Tuning a minibinder against the 14 kDa phosphohistidine phosphatase

The surface this minibinder covers on the 14 kDa phosphohistidine phosphatase is made mostly of loops, rich in tyrosine and glycine and carrying an exposed methionine. Beside them lie an acidic stretch of helix and two strands that contribute a lysine and an arginine.

The target sequence: MAAAGLAQIPDVDIDSDGVFKYVLIRVHAAPPSEAPGGESKDIVRGYKWAEYHADIYDKVSGELQKKGHDCECLGGGRISHQSQDRKIHVYGYSMGYGRAQHSVSTEKIRAKYPDYEVTWADDGY

The starting binder, 79 residues long: QPPPASLSDEEAEALMRIWIAILVEGLEKGDAERLEEFRSPEMQAMTEELGASATTPESKKLFRRLIRALDRAENFLEQ

In silico complex, binder last:
């Protein structure tokens, strides 16, 4: 049913190496679940090509909407990814979308990078 | 179910148009102090309320424009 579609969407897709903007996106099942509130999951997306948080959200949500998924931006920030040191730091916020809950983003990143030191902070940009 | 927004659609659209104009002018003039004011917790809370109040296609388009202007201000302030 709808849950299989969500499982095919990666929880985390971020660039290696550098400091770049990221957003936390809530993706709803397609078709919508019959249960109240529907089924959803939150995904992390961050890319060096993005000049703006909205660039990431517009691209990712646009692709997912073509597949029938409704999306919400749950906020943004920045990721510092230092692959040589196996360190990822999640911080900052988006003036427009607000601060993402970095603890949620970090938990998901740790699942993809289990041998990394992944940290977060509620300060900075 | 989220709580109702405190602003009417008409009020939210009017505020968003004003904010977009202020941000665009601030960006054109490089007015960091004006742009910095949008970083305050009060302004961030109001941006959230504007987003929640944007329930029509027209107000959603304005909200996306506001987000884009705020993104540009953010990048300017980080230079």
């Amino acid at each position: 049913m709808a849950a299989a579609g969500l499982a095919q969407i990666p929880d985390v897709d971020i660039d290696s190496d550098g400091v770049f903007k990221y957003v936390l996106i809530r993706v709803h099942a397609a078709p919508p679940s019959e249960a109240p509130g529907g089924e959803s999951k939150d995904i992390v997306r961050g890319y060096k090509w993005a000049e703006y948080h909205a660039d990431i959200y517009d691209k990712v949500s646009g692709e997912l909407q073509k597949k029938g998924h409704d999306c919400e931006c749950l906020g943004g920030g920045r990721i510092s990814h230092q692959s040589q040191d196996r360190k990822i730091h999640v911080y900052g916020y988006s003036m427009g979308y607000g601060r993402a809950q970095h603890s949620v983003s970090t938990e998901k990143i740790r699942a993809k990078y289990p041998d990394y030191e992944v940290t977060w902070a509620d300060d900075g940009y | 179910q989220p709580p109702p927004a405190s602003l009417s659609d008409e009020e939210a659209e009017a505020l968003m148009r004003i904010w977009i104009a202020i941000l665009v002018e601030g960006l054109e003039k490089g007015d960091a102090e004006r742009l910095e004011e949008f970083r305050s917790p009060e302004m961030q809370a109001m941006t959230e309320e504007l987003g929640a109040s944007a329930t029509t296609p027209e107000s959603k388009k304005l909200f996306r424009r506001l987000i884009r202007a705020l993104d540009r201000a953010e990048n300017f302030l980080e230079q």

All structures and changes in binding described here are computed predictions, and none has been confirmed by measurement.

The binder makes most of its contacts through helix 4, with R39 reaching in from helix 2 and Q44 and T47 from helix 3. Every mutation is in the binder, and each mutant is built on the running best, which at first is the starting design.

The first mutant is I67→T/E74→F. I67 rests against target G96 and Y97, while E74 forms a salt bridge with target R78, touches M95 and hydrogen bonds to its backbone. Against the running best, the pair is predicted to make a far poorer binder. No reliable bound arrangement emerges. Losing either the hydrophobic contact or the polar bonds could be responsible.

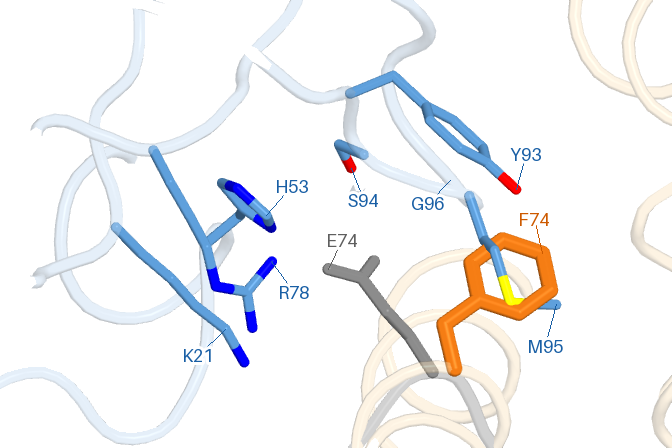
E74→F laid onto the earlier design's pose, with the old side chain gray, the new one orange and target residues, including R78 and M95, blue. Throughout, dashed lines are the polar contacts of just the one model drawn; the text follows the consensus of the predictions, so the two can differ.

R39→V replaces an arginine that lies against target Y93, M95 and Y125 and hydrogen bonds to Y125. It is expected to lower affinity sharply. The binder cannot be placed with confidence, perhaps because valine has neither the reach nor the polar tip of arginine.

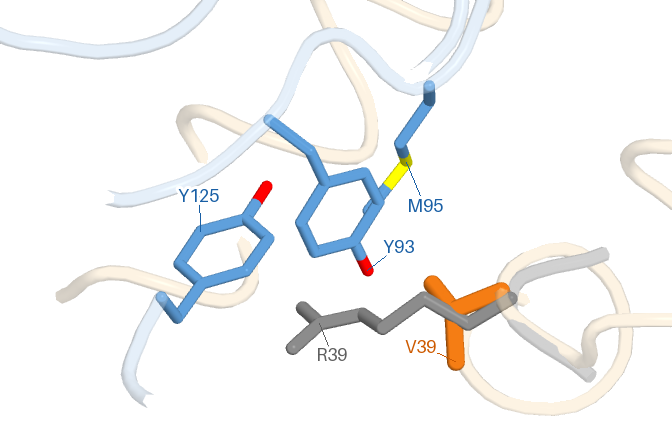
R39→V beside target Y93, M95 and Y125.

R68→Y changes a helix 4 residue that touches target A54 and D55 and forms salt bridges with D55 and D58. The mutation is predicted to be unfavorable for binding. Tyrosine contacts target Y52, A54 and D58 and hydrogen bonds to both aspartates and the A54 backbone, while binder R64 gains a salt bridge to D58. These apparently do not make up for a positive charge facing both acids.

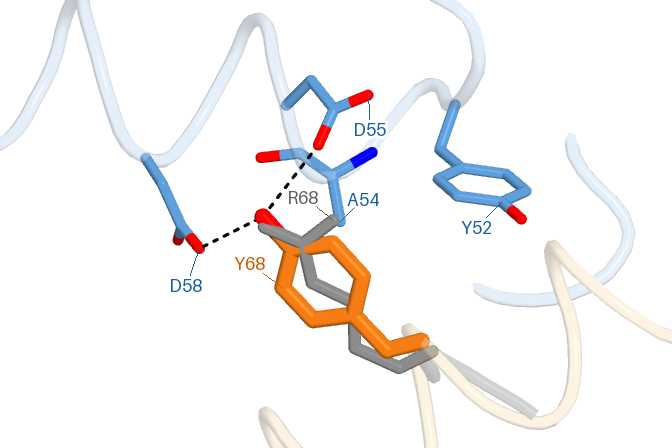
R68→Y with target Y52, A54, D55 and D58.

In Q44→N/D71→I, the original glutamine touches target Y93, and the aspartate, on helix 4, meets target Y52 and hydrogen bonds to the A54 backbone. The result is predicted to be a much weaker binder, with no dependable placement. A branched isoleucine may crowd the target, though the shortened residue 44 could also matter.

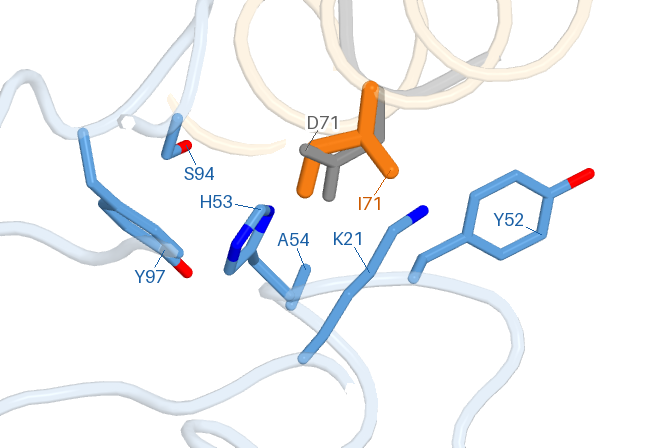
D71→I laid onto the earlier design's pose, near target Y52, H53 and A54.

D71→G removes that same side chain from its place against target Y52 and A54. This is expected to raise affinity, and the mutant becomes the running best. Glycine only grazes Y52, and binder E74 loses its salt bridge to target R78, so the contacts alone do not explain the gain. Removing a charge from a tight spot may let the helix settle more comfortably.

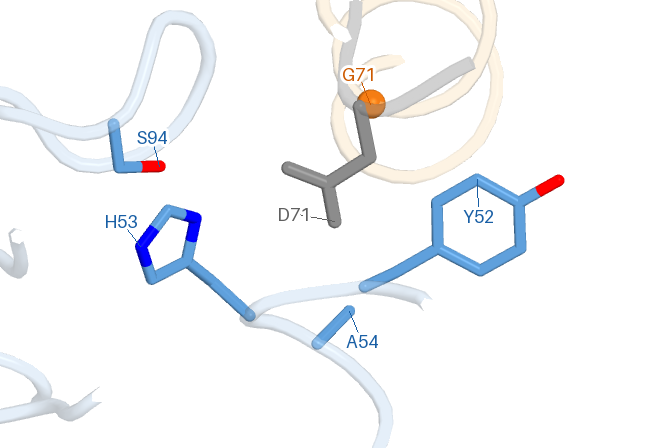
D71→G facing target Y52, H53, A54 and S94.

R64→K alters a helix 4 residue with no lasting target contact. It is computed to be about neutral for binding and is not kept. Lysine makes no lasting contact either, and it preserves the charge.

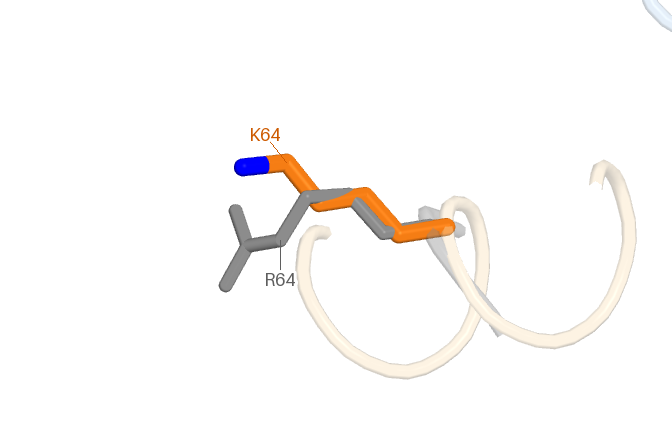
R64→K, with no target residue close enough to be drawn.

R39→I replaces an arginine that, in the running best, hydrogen bonds to target Y93 and leans on M95. The prediction is a far poorer binder. Isoleucine touches target Y93, M95 and Y125 but offers no hydrogen bond, which suggests that hydrophobic contact alone is not enough here.

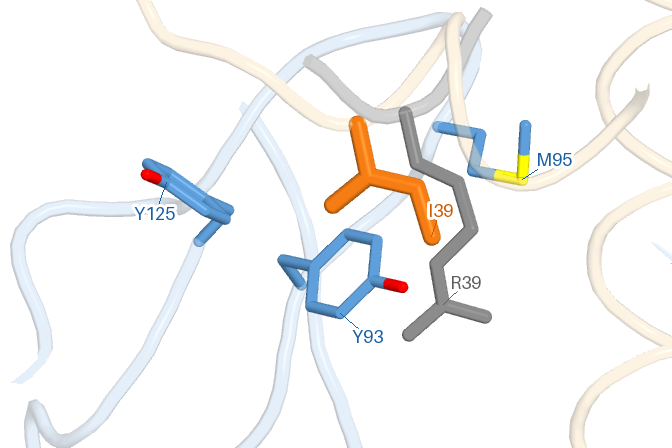
R39→I among target Y93, M95 and Y125.

R39→T puts a small polar residue in place of the same partner of target Y93 and M95. Affinity is expected to fall steeply, and the binder finds no convincing position. A hydroxyl so close to the backbone probably cannot stand in for the distant tip of arginine.

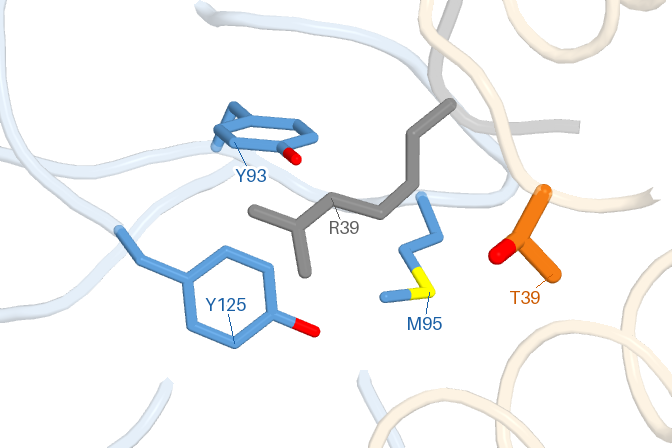
R39→T with target Y93, M95 and Y125.

R39→I/T47→W changes that arginine along with a threonine that only brushes target G96. The combination is predicted to be strongly unfavorable, and the modelled complex is too uncertain to read. R39→I alone already does comparable harm, so little can be said about the tryptophan.

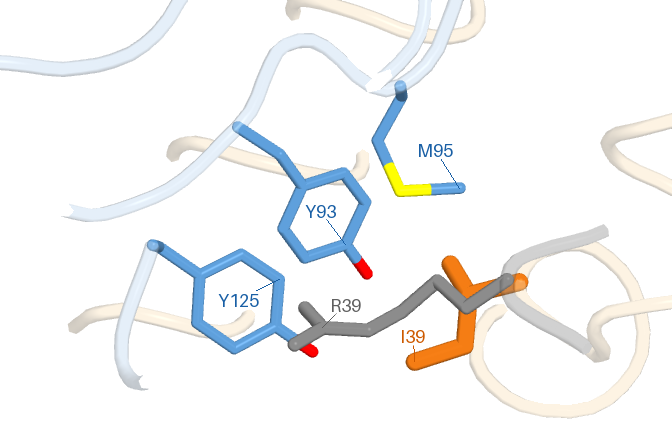
R39→I in the double mutant, with target Y93, M95 and Y125.

E78→W, near the end of helix 4, replaces a glutamate that forms a salt bridge with the target's R78. It is predicted to leave a poorer binder. Tryptophan lies against target R78 and Y125, binder R39 gains packing with Y93, and binder R68 loses packing with D55. The charge pair seems to be worth more than the added aromatic surface.

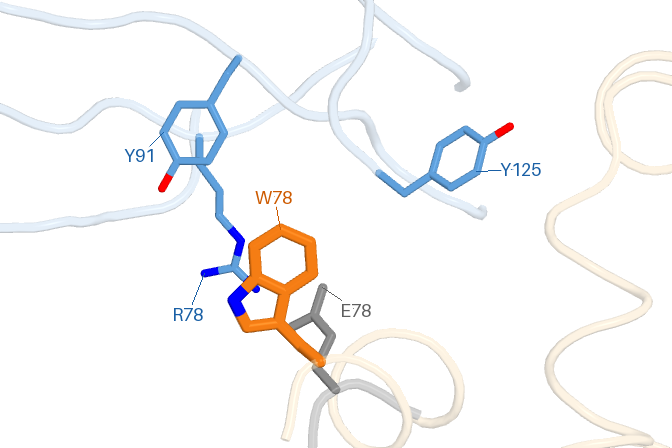
E78→W near target R78, Y91 and Y125.

I67→Q/A73→W changes two helix 4 residues, the first against target G96 and Y97 and the second against M95. Together they are expected to lower affinity greatly, and no trustworthy complex results. As in the first mutant, position 67 turns polar, but a bulky tryptophan beside target M95 is an equally plausible cause.

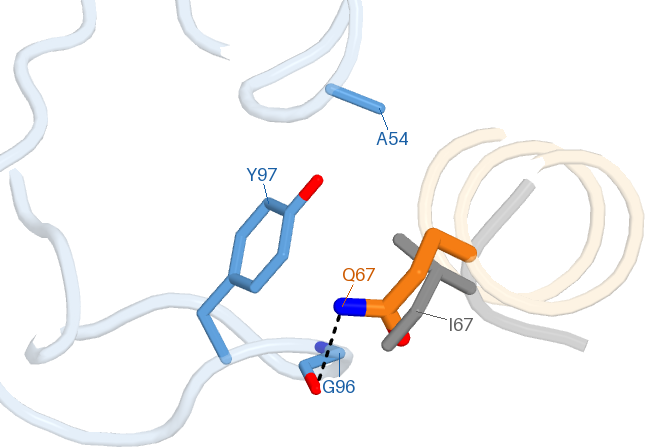
I67→Q beside target A54, G96 and Y97.

Q44→M/R68→Y swaps the glutamine on target Y93 and the arginine paired with target D55 and D58. The pair is predicted to be roughly neutral and is not carried forward. Methionine touches target Y93 and G98, while tyrosine meets Y52 and A54 and hydrogen bonds to both aspartates. Binder R39 also gains packing with target Y93, and binder E74 a hydrogen bond to H53. Since R68→Y alone hurts the starting design, methionine may be offsetting a loss.

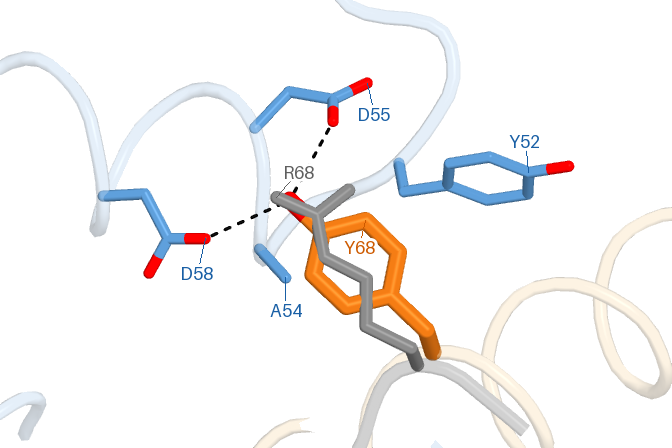
R68→Y in the double mutant, with target Y52, A54, D55 and D58.

E74→D shortens the glutamate that touches target M95 and hydrogen bonds to its backbone. Against the running best, it is predicted to give a far poorer binder. Aspartate still touches M95 but loses the hydrogen bond. Binder R39 gains packing with target Y93, and binder R68 loses it with D55. With the charge unchanged, reach is the likely issue.

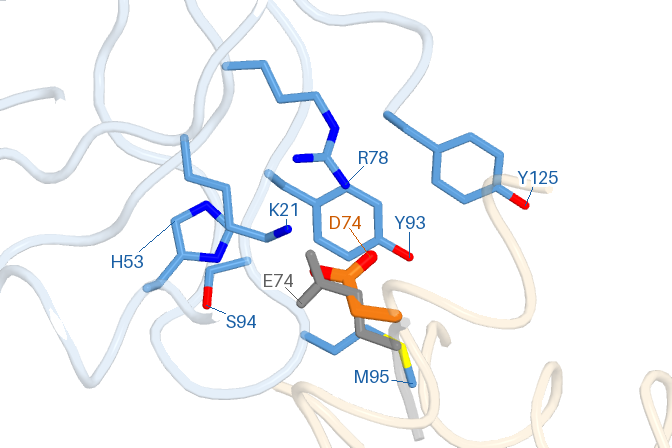
E74→D with target residues including K21, H53, R78 and M95.

Q44→M/E78→D changes the glutamine on target Y93 and the glutamate paired with target R78. This mutant is expected to raise affinity and becomes the running best. Methionine spans target Y93 and G98, aspartate keeps the salt bridge, and binder R39 gains packing with Y93. A flexible hydrophobic side chain may suit this loop, but neither mutation is tested alone, so the credit belongs to the pair.

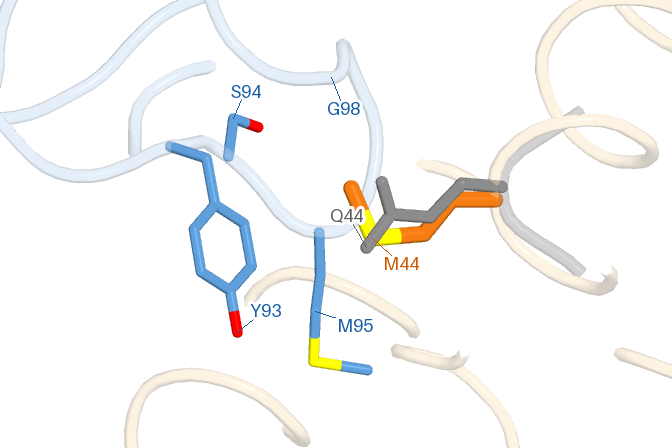
Q44→M with target Y93, S94, M95 and G98.

L50→A/R64→K involves residues on helices 3 and 4, neither in steady contact with the target. It is computed to be unfavorable for binding. The replacements make no steady contact either, and binder R68 loses its packing against target D55. The contacts offer no direct explanation.

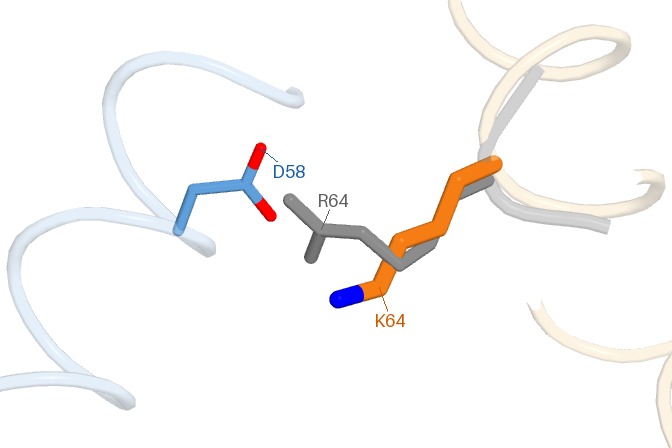
R64→K in the double mutant, near target D58.

R64→K on its own revisits that unengaged arginine, now with M44 and D78 in place. It is predicted to leave a poorer binder. Lysine stays unengaged, while binder E74 gains a salt bridge to target K21 and a hydrogen bond to H53. Binder M44 and R68 lose their packing with target G98 and D55, respectively. Because the same mutation is about neutral in the earlier background, its effect is probably indirect and dependent on context.

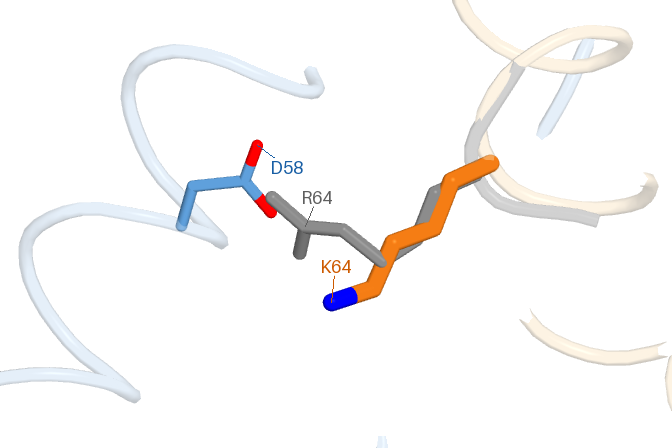
R64→K near target D58.

The best design overall is Q44→M/D71→G/E78→D, which has a confidently modelled interface and is predicted to bind far better than the start.

Its sequence: QPPPASLSDEEAEALMRIWIAILVEGLEKGDAERLEEFRSPEMMAMTEELGASATTPESKKLFRRLIRALGRAENFLDQ

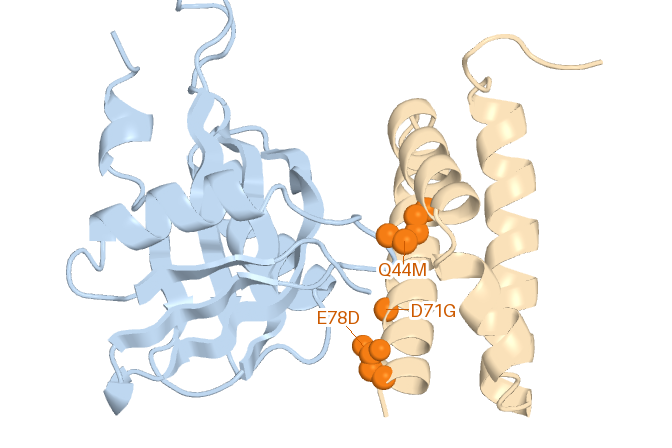
The whole final complex, with the target pale blue, the binder pale orange and the side chains that differ from the start as orange spheres.

The predictions favor a binder that reaches the target's Y93 and M95 with long polar side chains: arginine at 39 to hydrogen bond with Y93, and glutamate at 74 to bond with the M95 backbone. They also favor matched charges, with arginine at 68 facing target D55 and D58 and an acid at 78 facing target R78. Glycine is preferred at 71, and methionine at 44 does well together with aspartate at 78. In the best model, binder I67 and L70 cover the loop around target G96, and binder N75 hydrogen bonds to target K21 and the E51 backbone, although no mutant isolates their roles.

The changes to avoid, by the same predictions, are short side chains at 39 or 74 and aromatic replacements for the charges at 68 or 78. Arginine is also the safer choice at 64, even without a steady contact of its own.